Shaping a minibinder for a DUF6883 domain

How does a small helical protein grip a surface where oily and charged side chains sit side by side? Covering the oily ones releases water, which is usually favorable, but covering a charge is costly unless it finds a partner. That is the problem facing an 80-residue minibinder against a DUF6883 domain-containing protein from the Microgenomates group. All structures and binding outcomes here are computed, not measured.

Target sequence: MKLPFKEKACIPKEKLTDYILSESHPVGSSKAKFFRGLGFDETNVDQLAKSILKVARTNNVKSVRKFTYGTNYIVEGVIETPIGKAVKITTVWFMKTEKSRPSFVTAYPV

Starting binder: QLTALEGLKKALKDNKGSPEGYRYKEIYAMYKVIKARGVSEEVLSRVSFDAFESIFNYVFSLDLSPEERIDKMIKLVEAQ

In silico complex, binder last:
């Protein structure tokens, strides 16, 4: 199956700059080194957003986890990177209800 | 049902060296952060692993600053 409402999936820009790419983030600093090592930074954050959205929109859902506050969808896919490598990543999406648009939770290497 | 700590330890062990382990390291980092901020062992011991992971995913789906996420996580964990 594809991510429900995949074309409405959203990524707040601040989540990429303040979490995914933040080397000082109290929880996520290790993945910041991964994404920066691929050439992503504050100057091309739109490219990172588009790559993550493309993964969500073009790949099948790997797993679905329901819980009290909503549902997580796990989608893996390959992204092209500024340094020219293609790499596989995992993306995590949250839907509060079955009718909610998917909201970006996190991404990390495969 | 495993507690948050039991489940995190098992998930970290089961996923050592894999991409999924990366995610559980982040969830465990948050567990340690909120404990350091004063969430009691009594409160933490009553939160299931599934509930803790669910709360983490929910909080990280919100458009919050790092400090606001920690505060929200604490409030939701204590409400369990």
């Amino acid at each position: 199956m594809k991510l429900p409402f995949k074309e409405k999936a959203c990524i707040p820009k601040e989540k990429l700059t303040d979490y995914i790419l933040s080397e000082s983030h109290p929880v996520g600093s290790s993945k910041a080194k991964f994404f920066r090592g691929l050439g992503f930074d504050e100057t091309n954050v739109d490219q990172l957003a588009k790559s993550i959205l493309k993964v969500a929109r073009t790949n099948n859902v790997k797993s679905v986890r329901k819980f009290t506050y909503g549902t997580n969808y796990i989608v893996e896919g390959v992204i092209e990177t500024p340094i020219g490598k293609a790499v596989k990543i995992t993306t995590v999406w949250f839907m509060k209800t079955e009718k909610s648009r998917p909201s970006f939770v996190t991404a990390y290497p495969v | 049902q495993l507690t948050a700590l039991e489940g995190l330890k098992k998930a970290l062990k089961d996923n050592k060296g894999s991409p999924e382990g990366y995610r559980y390291k982040e969830i465990y980092a948050m567990y340690k952060v909120i404990k350091a901020r004063g969430v009691s062992e009594e409160v933490l011991s009553r939160v299931s692993f599934d509930a803790f992971e669910s709360i983490f995913n929910y909080v990280f789906s919100l458009d919050l600053s790092p400090e606001e996420r920690i505060d929200k996580m604490i409030k939701l964990v204590e409400a369990q």

Each variant is made from the best design so far, called the parent, and compared with it. The starting binder cannot be placed reliably on the target, so its contacts are unknown.

The first variant, E20R, reverses a charge in the binder's second helix. Relative to the parent, it is predicted to be an equivalent binder. Its placement remains uncertain, and the substitution is dropped.

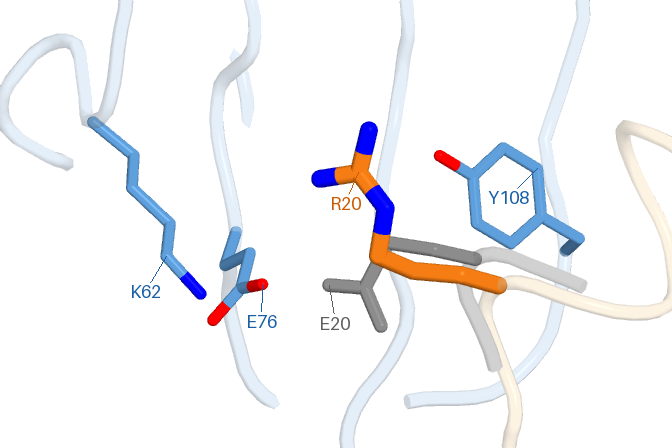
E20R near target Lys62, Glu76 and Tyr108, with the old side chain gray, the new one orange and target residues blue. Throughout, dashed lines are the polar contacts of just the one model drawn; a bond that most other predictions lack is treated as absent in the text.

D63E lengthens an acidic side chain in a binder loop by one carbon. The calculations indicate that it is neutral toward complex formation. No clear binding mode emerges, and the parent stays.

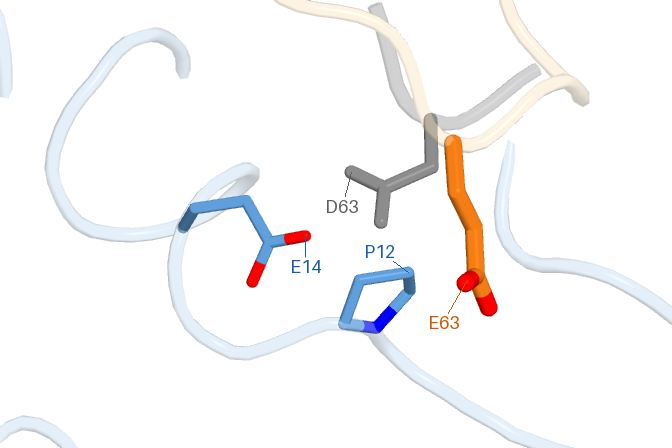
D63E beside target Pro12 and Glu14.

S54V trades a small polar side chain in the fourth helix for a branched, oily one. It is predicted to weaken binding. Valine is a poor helix former, which may matter, but there are no dependable contacts to consult.

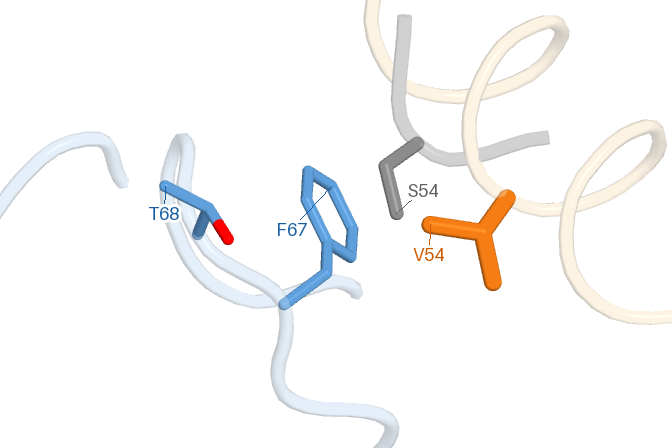
S54V with target Phe67 and Thr68.

E26R puts a long, positive side chain in place of a second-helix glutamate. This is a predicted loss for binding. With neither complex well defined, the cause stays open.

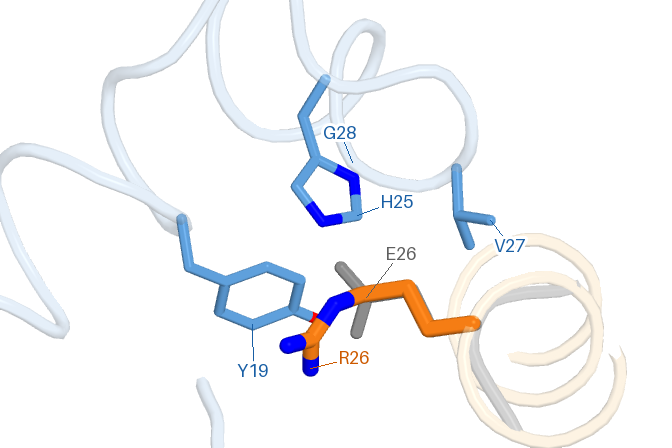
E26R with target Tyr19, His25 and Val27, the old binder laid onto the new pose.

The next variant combines R23L, S45D and I55M, in the second, third and fourth helices. With these in place, the modelled binder engages the target better and becomes the parent. It now has a credible docking position, with its Met55 against target Tyr69, while its Leu23 and Asp45 make no consistent contact. No single substitution can take the credit.

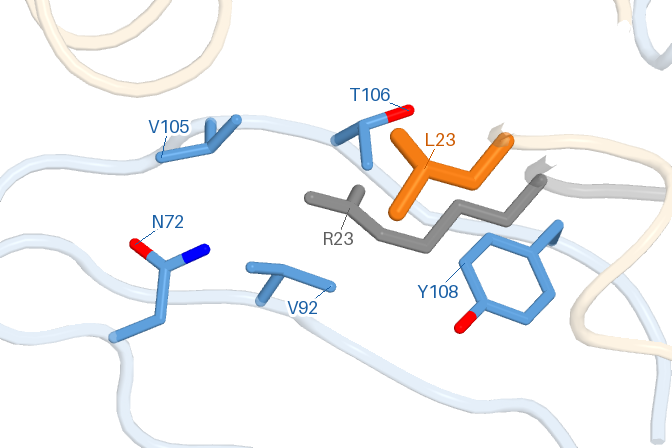
R23L near target Val92, Val105, Thr106 and Tyr108.

Y22W enlarges a second-helix aromatic that rests on target Tyr108 and Pro109. The substitution makes a better predicted binder and is carried forward. Trp22 keeps both partners and reaches target Ser30 and Lys31, probably because its double ring covers more surface. Elsewhere, binder Glu20 forms a salt bridge with target Lys62, and binder Leu23 and Phe60 settle against target Tyr108 and His25, respectively.

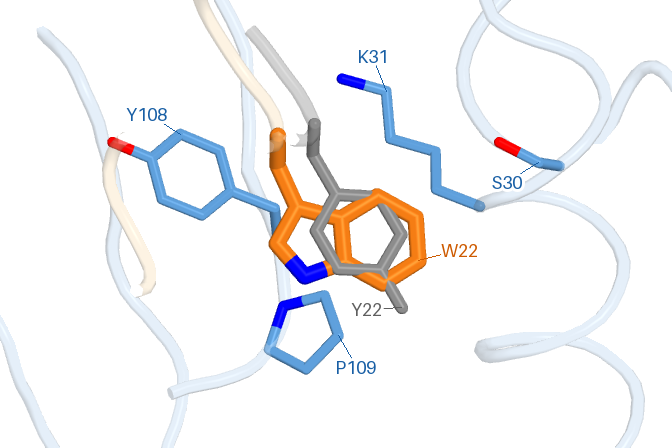
Y22W among target Ser30, Lys31, Tyr108 and Pro109.

N57L replaces a fourth-helix asparagine that touches target Phe67 and Asn72 and hydrogen-bonds to the latter. The calculations indicate that it strongly favors complex formation, and it joins the parent. Leu57 gives up the hydrogen bond, keeps both neighbors and adds target Phe94. A spot flanked by two phenyl rings plausibly suits a hydrocarbon better than an amide, which must shed water to enter.

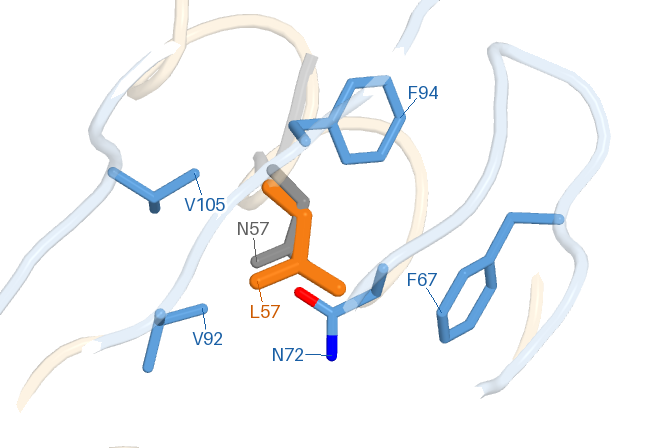
N57L with target Phe67, Asn72 and Phe94.

F60M removes a fourth-helix ring that lies against target Tyr19 and His25. It has no appreciable effect on predicted binding, so Phe60 stays. Methionine loses His25 but retains Tyr19 and a backbone hydrogen bond with target Lys15, suggesting that a flexible hydrophobic chain can do much of the ring's job.

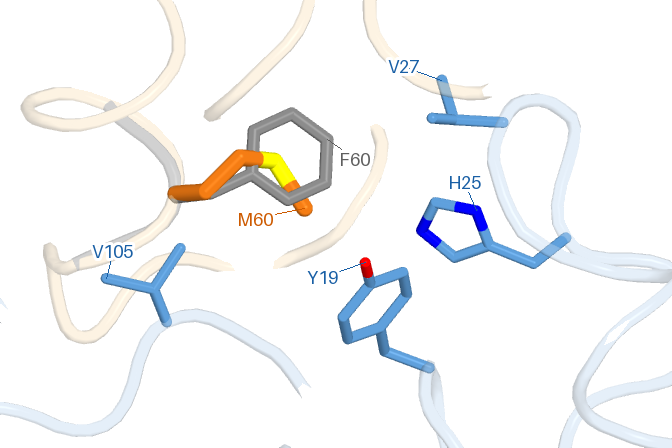
F60M near target Tyr19, His25 and Val27.

A29E, E53N and L62F arrive together. In the parent, second-helix Ala29 touches target Val27, fourth-helix Glu53 pairs with target Arg65 and leans on target Phe67, and loop residue Leu62 grazes target Lys15 and Lys96. The set is computed to be binding-neutral and is not kept. Binder Glu29 adds a hydrogen bond to the backbone of target Gly28, and binder Phe62 lies against Lys96 with a backbone hydrogen bond to Lys15. Binder Asn53, however, loses the salt bridge and most of the Phe67 contact. Gains and losses may cancel.

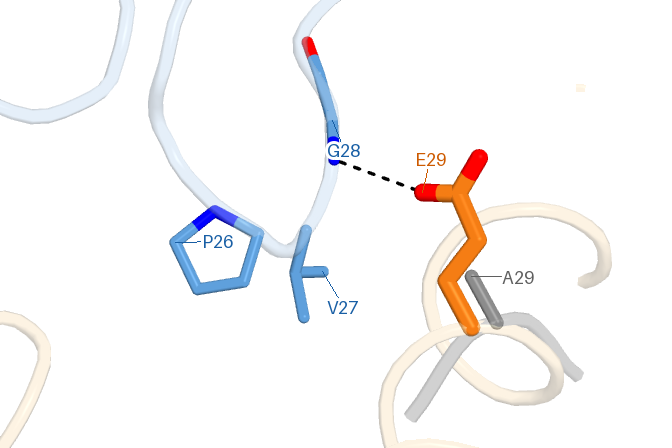
A29E beside target Pro26, Val27 and Gly28.

P19A changes a second-helix proline that sits on target Tyr108 and Val110. With alanine in place, the target is predicted to be engaged less well than by the parent. Both contacts survive, so they do not explain the result; proline's rigidity may be what is missed.

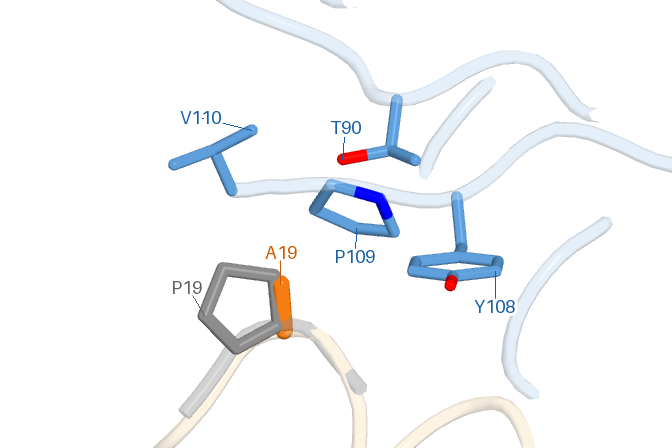
P19A with target Tyr108, Pro109 and Val110.

S61D introduces a charge where a fourth-helix serine touches target Phe94. Relative to the parent, it makes a far poorer predicted binder. The complex no longer has a reliable arrangement, perhaps because a larger, water-loving carboxylate is costly to bury against a phenyl ring.

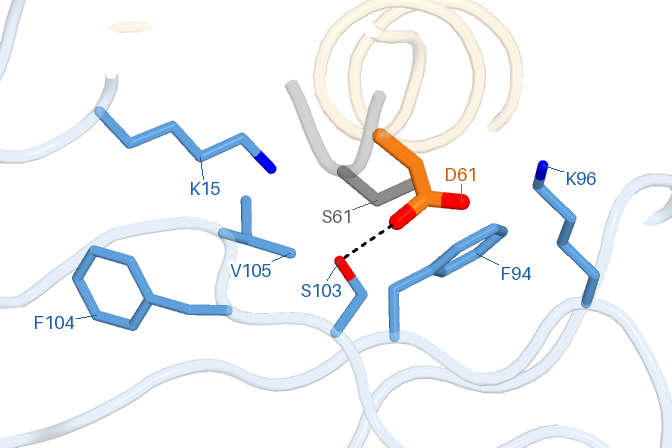
S61D near target Phe94, Lys96 and Ser103.

Another variant combines E26R, S54Y and Y58W. Binder Glu26 nestles against target Tyr19, Val27 and Gly28, with a hydrogen bond to Tyr19 and a salt bridge to target Lys31. On the binder's fourth helix, Ser54 touches target Phe67, and Tyr58 touches target Tyr69 and Phe94. The calculations indicate that the trio strongly disfavors complex formation. Arg26 brings a positive charge next to Lys31, Tyr54 spreads across all three of those aromatic rings, and Trp58 exchanges Tyr69 for target Lys96. Repulsion and crowding are both plausible, but cannot be separated here.

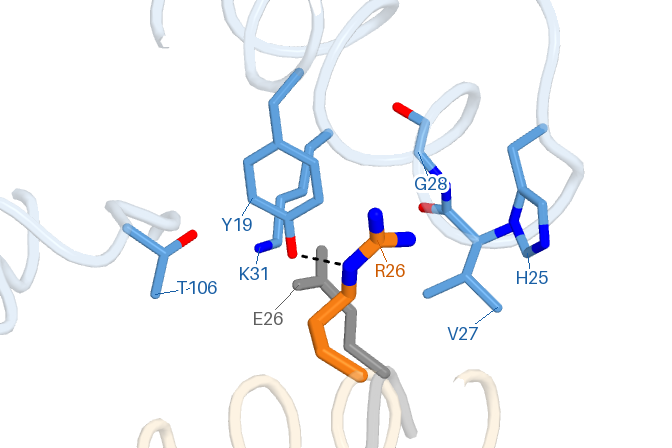
E26R with target Tyr19, Val27 and Lys31.

F56V shrinks a fourth-helix phenylalanine that contacts target Val27. It greatly weakens predicted binding. Val56 has no lasting hold on the target, binder Met30 loses Val27, and binder Phe60 and Pro66 lose target His25. The large ring may support this whole part of the binder.

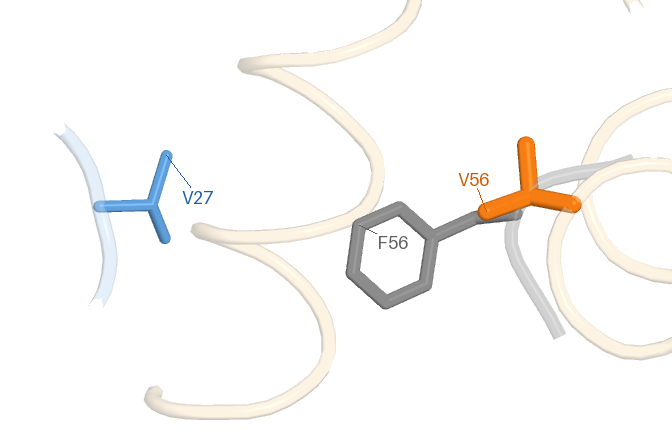
F56V near target Val27.

E26Q removes the charge from the binder glutamate that bonds to target Tyr19 and Lys31, while preserving its size. The substitution is binding-neutral in the model, and Glu26 stays. Glutamine hydrogen-bonds to both partners, which suggests that the salt bridge itself is dispensable.

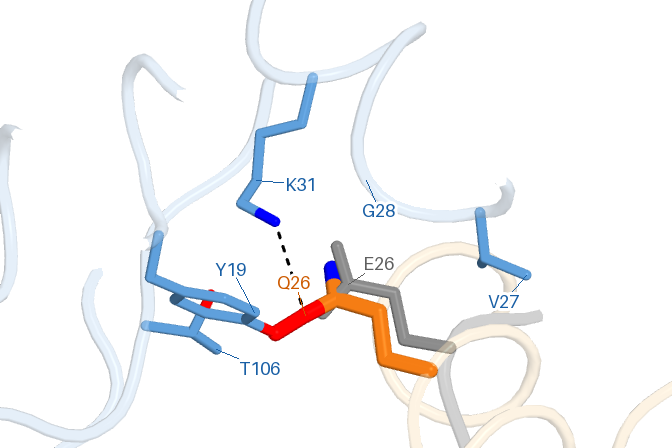
E26Q with target Tyr19 and Lys31.

E26Y places an aromatic ring at the same spot by target Tyr19 and Lys31. With it in place, predicted engagement is far worse than the parent's, and the binder's position becomes uncertain. Taken with the glutamine and arginine variants, this points to a site that accepts a medium-sized polar group but resists anything larger.

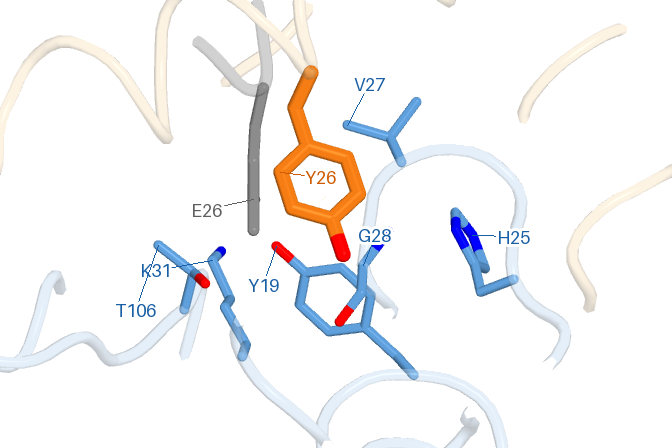
E26Y among target Tyr19, Val27, Gly28 and Lys31.

Y58N swaps the binder tyrosine lying on target Tyr69 and Phe94 for a small amide. This makes a much poorer predicted binder than the parent. Asn58 still touches both rings but presumably covers less of them, and contacts with target His25 and Pro26 are lost elsewhere.

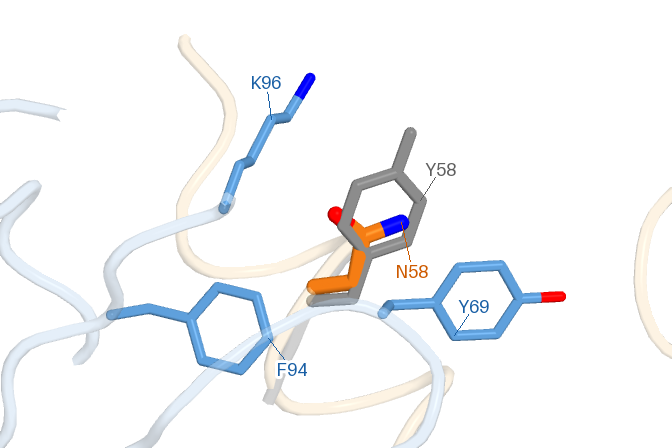
Y58N with target Tyr69, Phe94 and Lys96.

P19V replaces the binder proline on target Tyr108 and Val110 with a branched side chain. According to the calculations, it strongly disfavors complex formation. Valine keeps both contacts and even adds target Thr90, so lost contact is not the explanation. Since alanine also falls short, proline's shape or its restraint on the backbone probably matters.

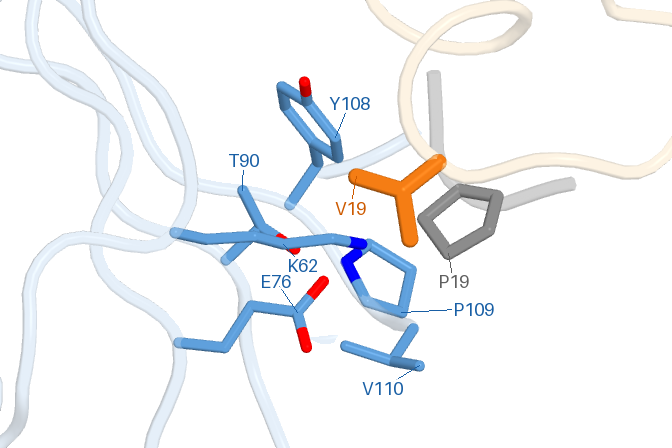
P19V near target Thr90, Tyr108 and Val110.

R69E reverses the charge of a fifth-helix arginine that sits close to target Lys15. It improves predicted binding and is kept. Glu69 forms a salt bridge with Lys15 and a hydrogen bond with target His25, so the likely benefit is a repulsion turned into an attraction.

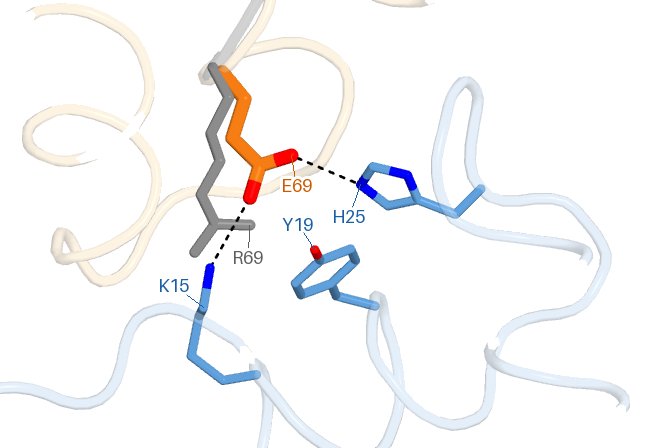
R69E with target Lys15, Tyr19 and His25.

That variant is the best design overall, carrying Y22W, R23L, S45D, I55M, N57L and R69E. Its interface is modelled with confidence, and it is predicted to bind far better than the start.

Final binder: QLTALEGLKKALKDNKGSPEGWLYKEIYAMYKVIKARGVSEEVLDRVSFDAFESMFLYVFSLDLSPEEEIDKMIKLVEAQ

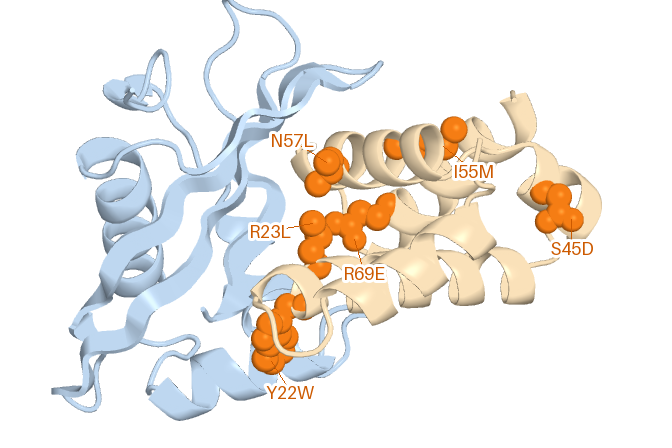
The final complex, with the target pale blue, the binder pale orange and side chains that differ from the start as orange spheres.

So what does this target want? The predictions favor hydrophobic cover for its Phe67, Tyr69 and Phe94, supplied by the binder's fourth helix through Leu57 and Tyr58, with Met55 alongside. On that helix they also favor a large ring at 56 and a small, uncharged residue at 61, while 60 accepts phenylalanine or methionine. On the binder's second helix, they favor proline at 19 and tryptophan at 22 around target Tyr108, and glutamate or glutamine at 26 for target Tyr19 and Lys31. An acid at binder position 69 complements target Lys15.

The same predictions argue against positive charges facing target Lys15 or Lys31, bulk at binder position 26, aspartate at 61, shrinking 56 or 58, and replacing Pro19, even when the replacement touches more of the target.